# Reading a minibinder interface, one substitution at a time

The starting design is a 90-residue minibinder that rests its second and third helices, and the loop between them, against a bacterial polymerase nucleotidyl transferase domain-containing protein.

Target sequence: MNTAVATTEDVLERLRAFKESRQAEYGLSSLGVFGSFAHGQAQEESDVDIVFETTEPNLFRTSRMKQELEELLARRVDVVRLRERMNPRLKRRILQEARYV

Starting design: NNDGRLLTKKVILNFLPYMRKQLKKAGFEITEEFDDFLALLAKNVRAESDGPIPKGKMRGVIENFMKTLGLSKEMQSAIRYLFDEFFAAQ

Structure prediction before any mutation:
């Protein structure tokens, strides 16, 4: 059982390892963090906002990846696939904030 | 709530247009992004193994879908209601 991530660096370190070991399973072309953990404003109860791109979009696989990331980070995780057609406010936030591994 | 119950692909694929129709009738906006996700979900359901899909797995996919789209709380409640009602009648 992992200790809950507390800092941006904690998240980035674990995401880097996740991408390296799980890239083939999820077809990951990018993986990153945005939101409070990306700009150092995370608190004890903060969720981790994860953004990714994949060569093979699949909603069941995305759901499984979310669960694996929640175990890895020991926090609630929200995963978002970056794509051309999406909520423009969210897309802009990701483009401005995301930190990729 | 019997999330361990198995759903056939056929039943799941029937739910998607039903949900869309009911949401429209209730006055919710169906965006292009919403339809992109319905199309992707239908594609992914068809590509799953031949075995049935646990209801809880399907619920989890729907919950993440709603959060990714940033749907209003009212629309999310409507989708949860439609999900529970549709699959309760199995």
């Amino acid at each position: 059982m992992n200790t809950a991530v507390a800092t941006t660096e904690d998240v980035l370190e674990r995401l880097r390892a996740f991408k390296e070991s799980r890239q083939a399973e999820y077809g990951l072309s990018s993986l990153g963090v945005f939101g409070s953990f990306a700009h150092g404003q995370a608190q004890e109860e903060s969720d981790v906002d994860i953004v990714f791109e994949t060569t093979e979009p699949n909603l069941f696989r995305t759901s499984r990846m979310k669960q694996e990331l929640e175990e890895l980070l020991a926090r609630r995780v929200d995963v978002v696939r970056l794509r051309e057609r999406m909520n423009p406010r969210l897309k802009r936030r990701i483009l401005q904030e995301a930190r990729y591994v | 709530n019997n999330d361990g119950r198995l759903l056939t692909k056929k039943v799941i694929l029937n739910f998607l247009p039903y949900m869309r129709k009911q949401l429209k009738k209730a006055g919710f906006e169906i965006t292009e992004e919403f339809d992109d996700f319905l199309a992707l979900l239908a594609k992914n359901v068809r590509a799953e193994s031949d075995g049935p899909i646990p209801k809880g797995k399907m619920r989890g996919v729907i919950e993440n879908f709603m959060k990714t789209l940033g749907l209003s709380k009212e629309m999310q409640s409507a989708i949860r209601y439609l999900f529970d009602e549709f699959f309760a009648a199995q």

The target's L59 and F60 form a hydrophobic patch, surrounded by binder residues including F37, L40, L41, N44, V45, E48, I53 and V61. Salt bridges link the binder's E32 and D36 to target R85, its E33 to target R83, and its K67 to target D78.

Every structure and outcome here is computed, and nothing has been measured. Each mutant carries a binder substitution and is compared with the baseline, the best design so far.

## E33->D

What does a shorter acid do at this helix 2 position?

Prediction: E33->D outperforms the start in silico and becomes the baseline. Aspartate keeps the salt bridge to target R83 and the contact with M86, trading a hydrogen bond to N87's backbone for packing against R85. Binder T68 also gains hydrogen bonds to target R83, which may contribute.

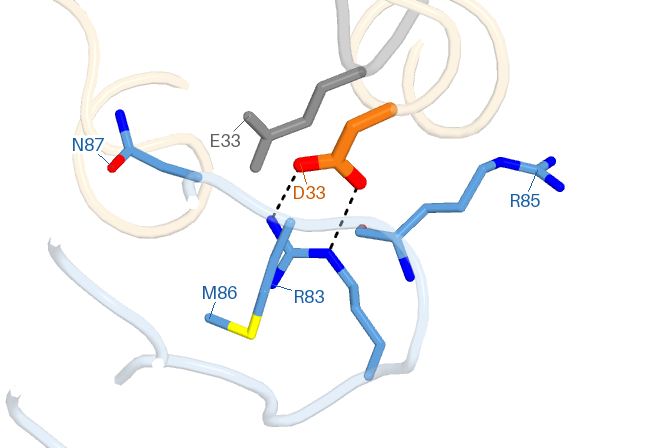
E33->D, with the old side chain in gray, the new one in orange, and target R83, R85, M86 and N87 in blue. The close-ups each come from a single predicted structure, whose polar contacts are dashed; only those that persist from model to model count as bonds in the text.

## N44->D

How does an acid compare with an amide further along helix 2?

Prediction: The modelled interface improves, and N44->D is carried forward. Both residues touch target N58 and F60 and hydrogen-bond to L59's backbone. Aspartate adds a hydrogen bond to target N58, plausibly because a carboxylate is the stronger acceptor, although binder L41 loses contact with target F60.

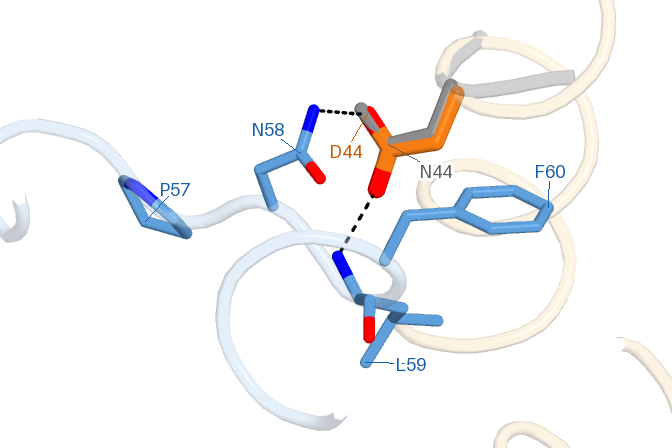
N44->D beside target P57, N58, L59 and F60.

## D44->I

What if that same position turns hydrophobic?

Prediction: D44->I is far inferior by the score, so aspartate stays. The mutant cannot be placed reliably on the target. Isoleucine's side chain has no way to reproduce the hydrogen bonds to target N58 and L59, a likely cause.

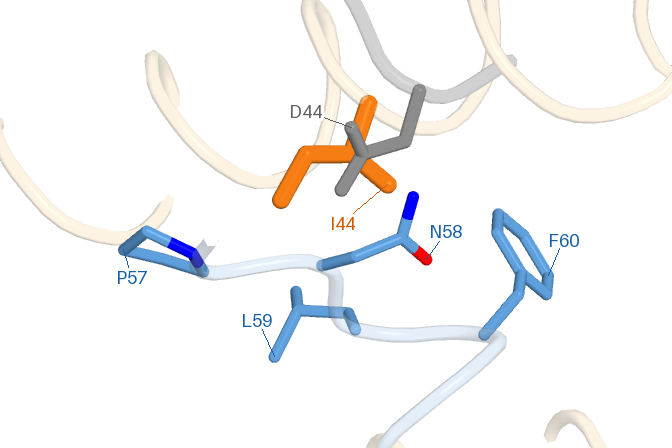
D44->I with target residues P57 through F60.

## E48->Q

Does charge matter at this loop position?

Prediction: E48->Q ties with the baseline and is not adopted. Glutamine lies against target F60 as glutamate does, suggesting that the contact needs no charge.

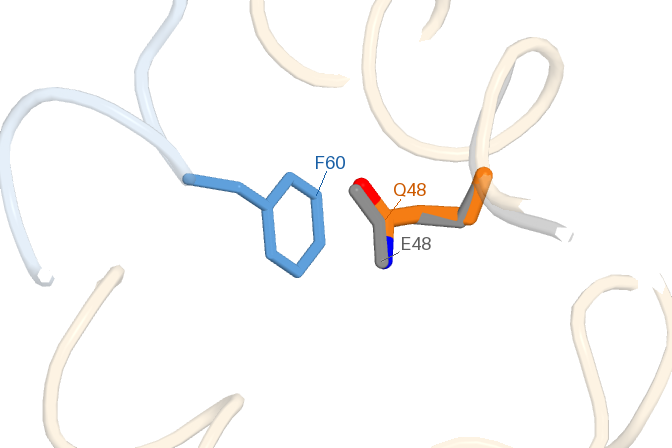
E48->Q next to target F60.

## E48->G

And if the side chain is removed altogether?

Prediction: E48->G underperforms in silico and is dropped. The position loses its hold on target F60, though binder L41 regains contact there. Lost packing or a floppier loop could be responsible.

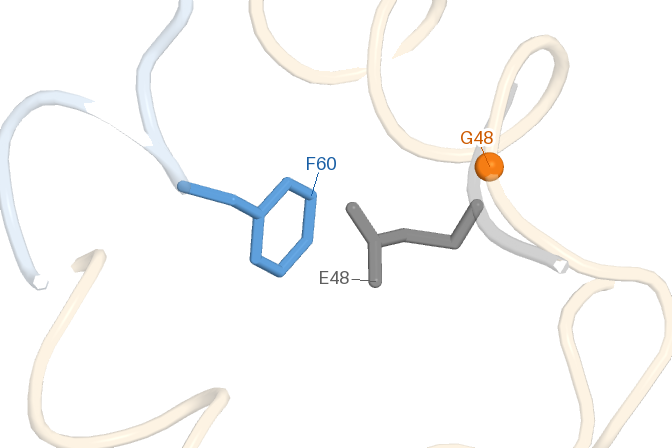
E48->G and target F60.

## D33->R

What follows from reversing this charge in helix 2?

Prediction: With D33->R the modelled interface deteriorates sharply, and aspartate remains. Arginine still touches target M86 but gives up the R83 salt bridge and R85 contact, probably repelled by those arginines. Binder L40, N64 and T68 also lose contacts, while binder K67 gains a salt bridge to target D78.

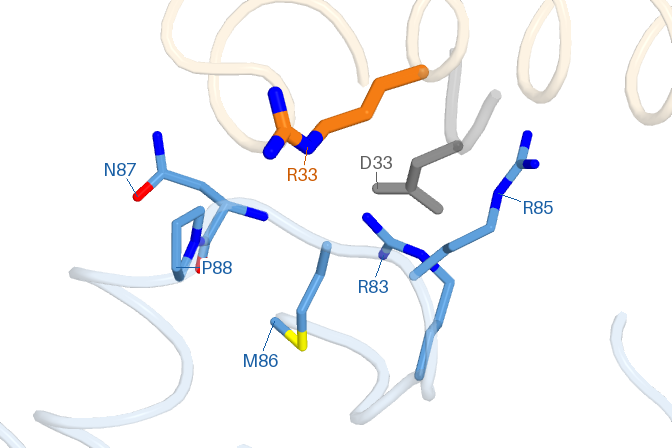
D33->R among target R83, R85, M86 and N87.

## V61->Q

How does a polar side chain fare here in helix 3?

Prediction: V61->Q underperforms by a wide margin in silico, so valine stays. Valine touches target F60; glutamine also reaches L59, hydrogen-bonding to its backbone and to S63. However, binder T68 and G70 lose hydrogen bonds to target R81, R83 and N87, suggesting that the longer side chain displaces the helix.

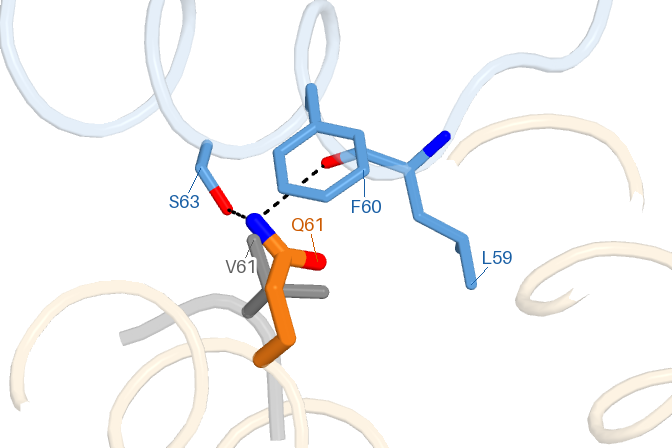
V61->Q with target L59, F60 and S63.

## T68->D

What does an acid do near the end of helix 3?

Prediction: T68->D is level by the score, leaving the baseline unchanged. Aspartate turns threonine's side-chain hydrogen bond to target R83 into a salt bridge and adds contact with V80. The cost of pulling a charge from water may cancel those gains.

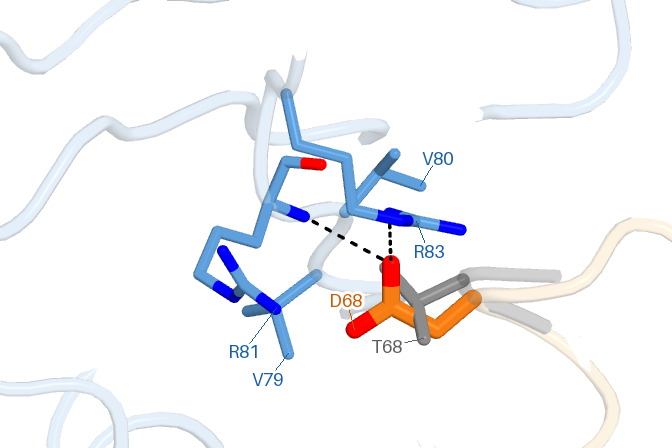
T68->D beside target V79, V80, R81 and R83.

## K67->R

Does the choice of base matter next door?

Prediction: K67->R is inferior by the score and is set aside. Lysine only touches target D78 in this baseline, whereas arginine adds a salt bridge. Losses elsewhere may outweigh it: binder F37 leaves target R83, and binder N64 loses its hydrogen bond to target S63.

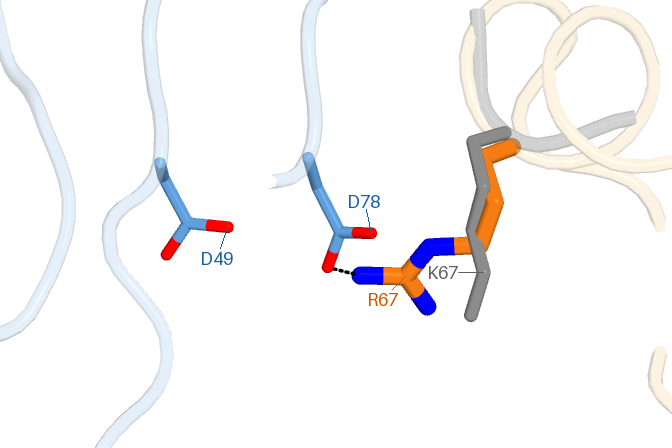
K67->R with target D49 and D78.

## D44->V

How does a small branched side chain compare with this helix 2 aspartate?

Prediction: The modelled interface deteriorates severely with D44->V, which is discarded. No dependable binding arrangement emerges. As with isoleucine, the likely problem is a side chain unable to hydrogen-bond to target N58 and L59.

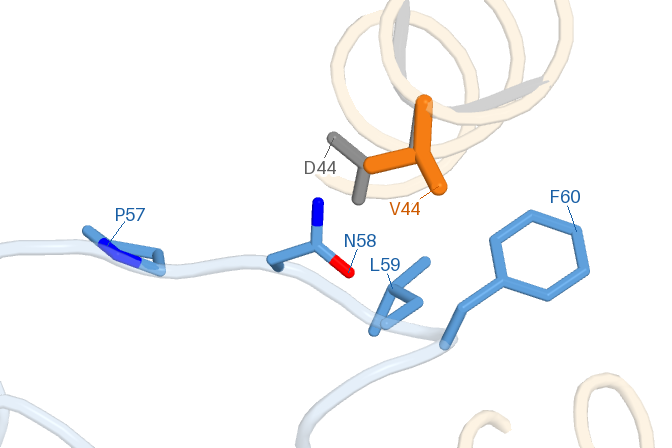
D44->V laid onto the baseline's pose, with target P57 through F60.

## K67->L

What if this helix 3 lysine becomes nonpolar?

Prediction: K67->L underperforms in silico, so lysine stays. Leucine still touches target D78 but offers the acid no polar partner, which may be the cost. The hydrogen bond from binder N64 to target S63 also disappears.

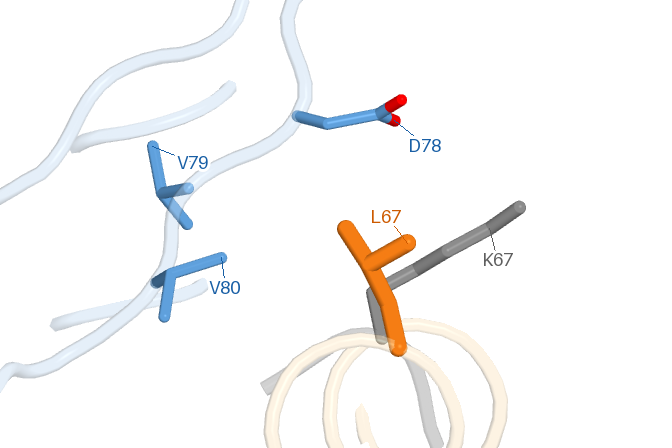
K67->L near target D78, V79 and V80.

## L69->D

How does an acid fare at the tip of helix 3?

Prediction: L69->D makes little difference by the score and is not kept. Leucine only grazes target R83 and N87, while aspartate forms a salt bridge to the former and, through its backbone, a hydrogen bond to the latter. Contacts lost by binder F37, N64 and T68 may offset the gains.

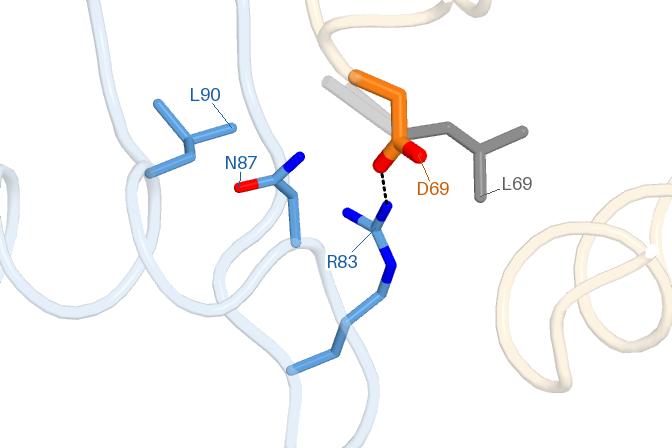
L69->D with target R83, N87 and L90.

## E48->Y

What does an aromatic ring do in the loop?

Prediction: The modelled interface holds steady with E48->Y, and glutamate remains. Tyrosine takes over the contact with target F60. The bond between binder N64 and target S63 vanishes here too, so its loss alone is unlikely to explain the K67 results.

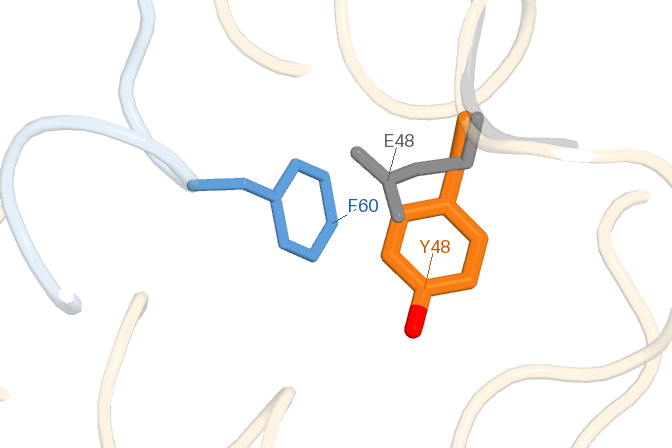
E48->Y alongside target F60.

## I53->E

What happens when the loop's isoleucine becomes an acid?

Prediction: By the score, I53->E is inferior, and it is dropped. Both side chains touch target F60, so the contacts do not explain the difference. A charge may be poorly suited to this spot beside the ring.

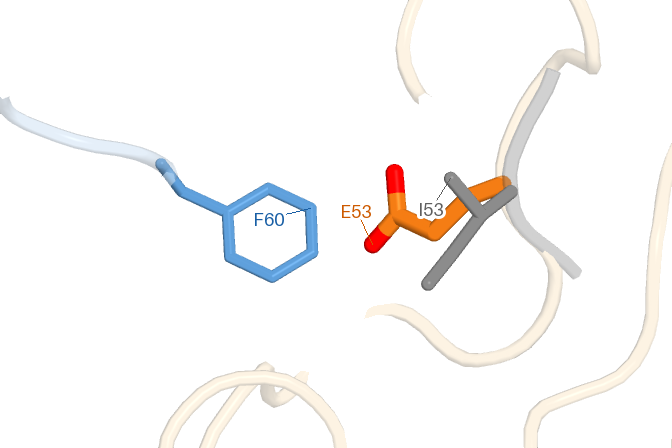
I53->E next to target F60.

## E48->L

How does leucine compare with the loop's glutamate?

Prediction: E48->L matches the baseline in silico and is not adopted. Leucine preserves the contact with target F60, though binder I53 loses its own. Extra hydrophobicity here brings no apparent benefit.

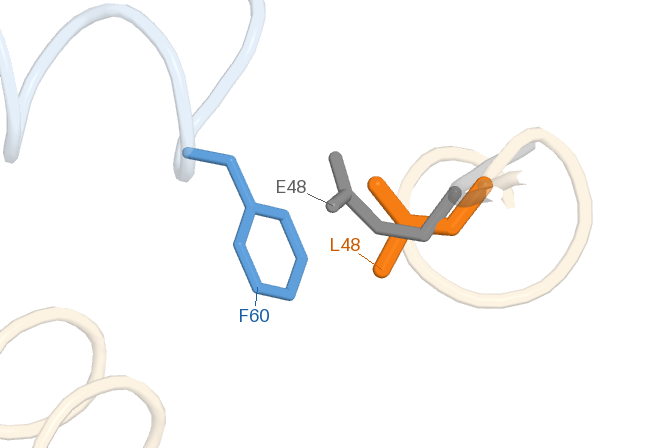
E48->L beside target F60.

## F37->Q

What comes of exchanging a helix 2 ring for an amide?

Prediction: F37->Q is superior by the score and joins the baseline. Phenylalanine lies against target L59 and R83. Glutamine lets go of L59, stays against R83 and hydrogen-bonds to target R81, suggesting that this arginine-rich edge suits a polar partner.

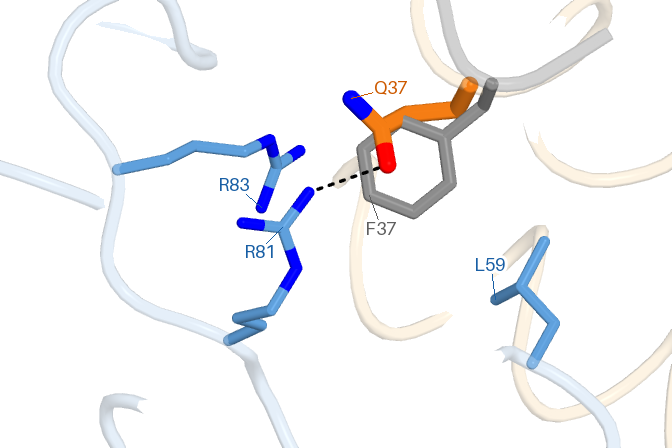
F37->Q with target L59, R81 and R83.

## I53->L

Does side-chain branching matter in the loop?

Prediction: I53->L is on a par with the new baseline in silico, so isoleucine stays. Both isomers rest against target F60, consistent with a preference for nonpolar character over exact shape.

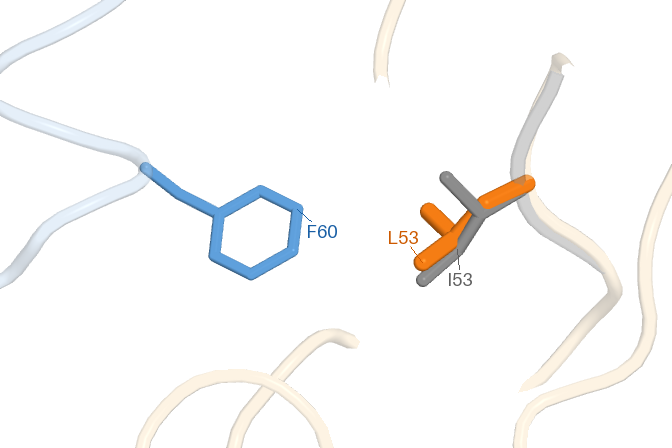
I53->L and target F60.

## K67->Q

How does a neutral amide compare with the helix 3 lysine?

Prediction: K67->Q leaves the modelled interface about as good as before and is not carried forward. Glutamine keeps the contact with target D78 and adds a hydrogen bond to it, while binder N64 gains contact with target T62. Positive charge seems dispensable here.

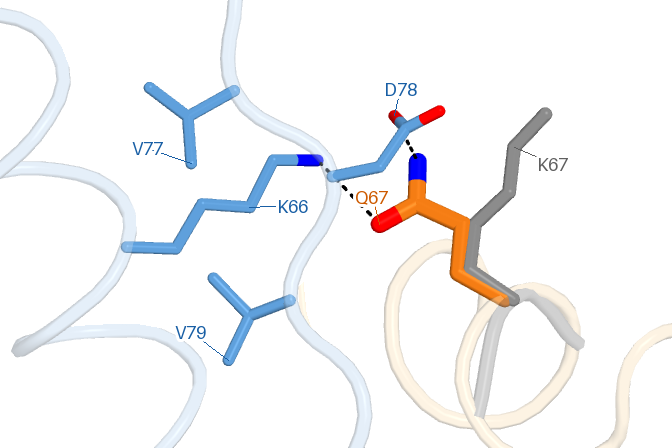
K67->Q near target K66, V77, D78 and V79.

## E33->D + N44->D + F37->Q

The best design overall combines these substitutions. It far outperforms the start in silico, and its interface is predicted with confidence.

Final design: NNDGRLLTKKVILNFLPYMRKQLKKAGFEITEDFDDQLALLAKDVRAESDGPIPKGKMRGVIENFMKTLGLSKEMQSAIRYLFDEFFAAQ

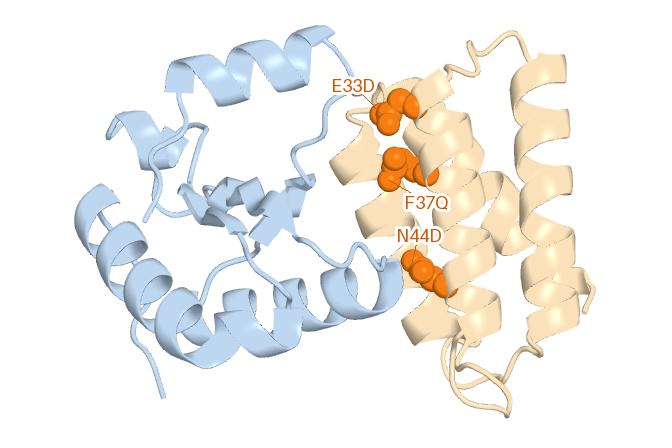
The final complex, with the target in pale blue, the binder in pale orange, and the side chains from E33->D + N44->D + F37->Q as orange spheres.

## What this target wants from a binder

The predictions favor a largely nonpolar cradle around target L59 and F60, built from binder L40, L41, V45, I53, M58 and V61, with K57 alongside. Binder position 53 accepts isoleucine or leucine, and position 48 tolerates every residue tried except glycine.

Around that cradle, they favor well-placed polar groups on the binder: aspartate at 44 for target N58 and the L59 backbone, glutamine at 37 for target R81, and aspartate at 33 for target R83. Binder E32 and D36 pair with target R85, while binder T68 and G70 hydrogen-bond along target R81, R83 and N87. Lysine or glutamine suits binder position 67, facing target D78.

The largest predicted penalties on the binder come from branched hydrophobic residues at 44, arginine at 33 and glutamine at 61. Glutamate at 53 and arginine or leucine at 67 are also best avoided. Judge any new hydrogen bond or salt bridge across the whole interface, since several come with losses elsewhere.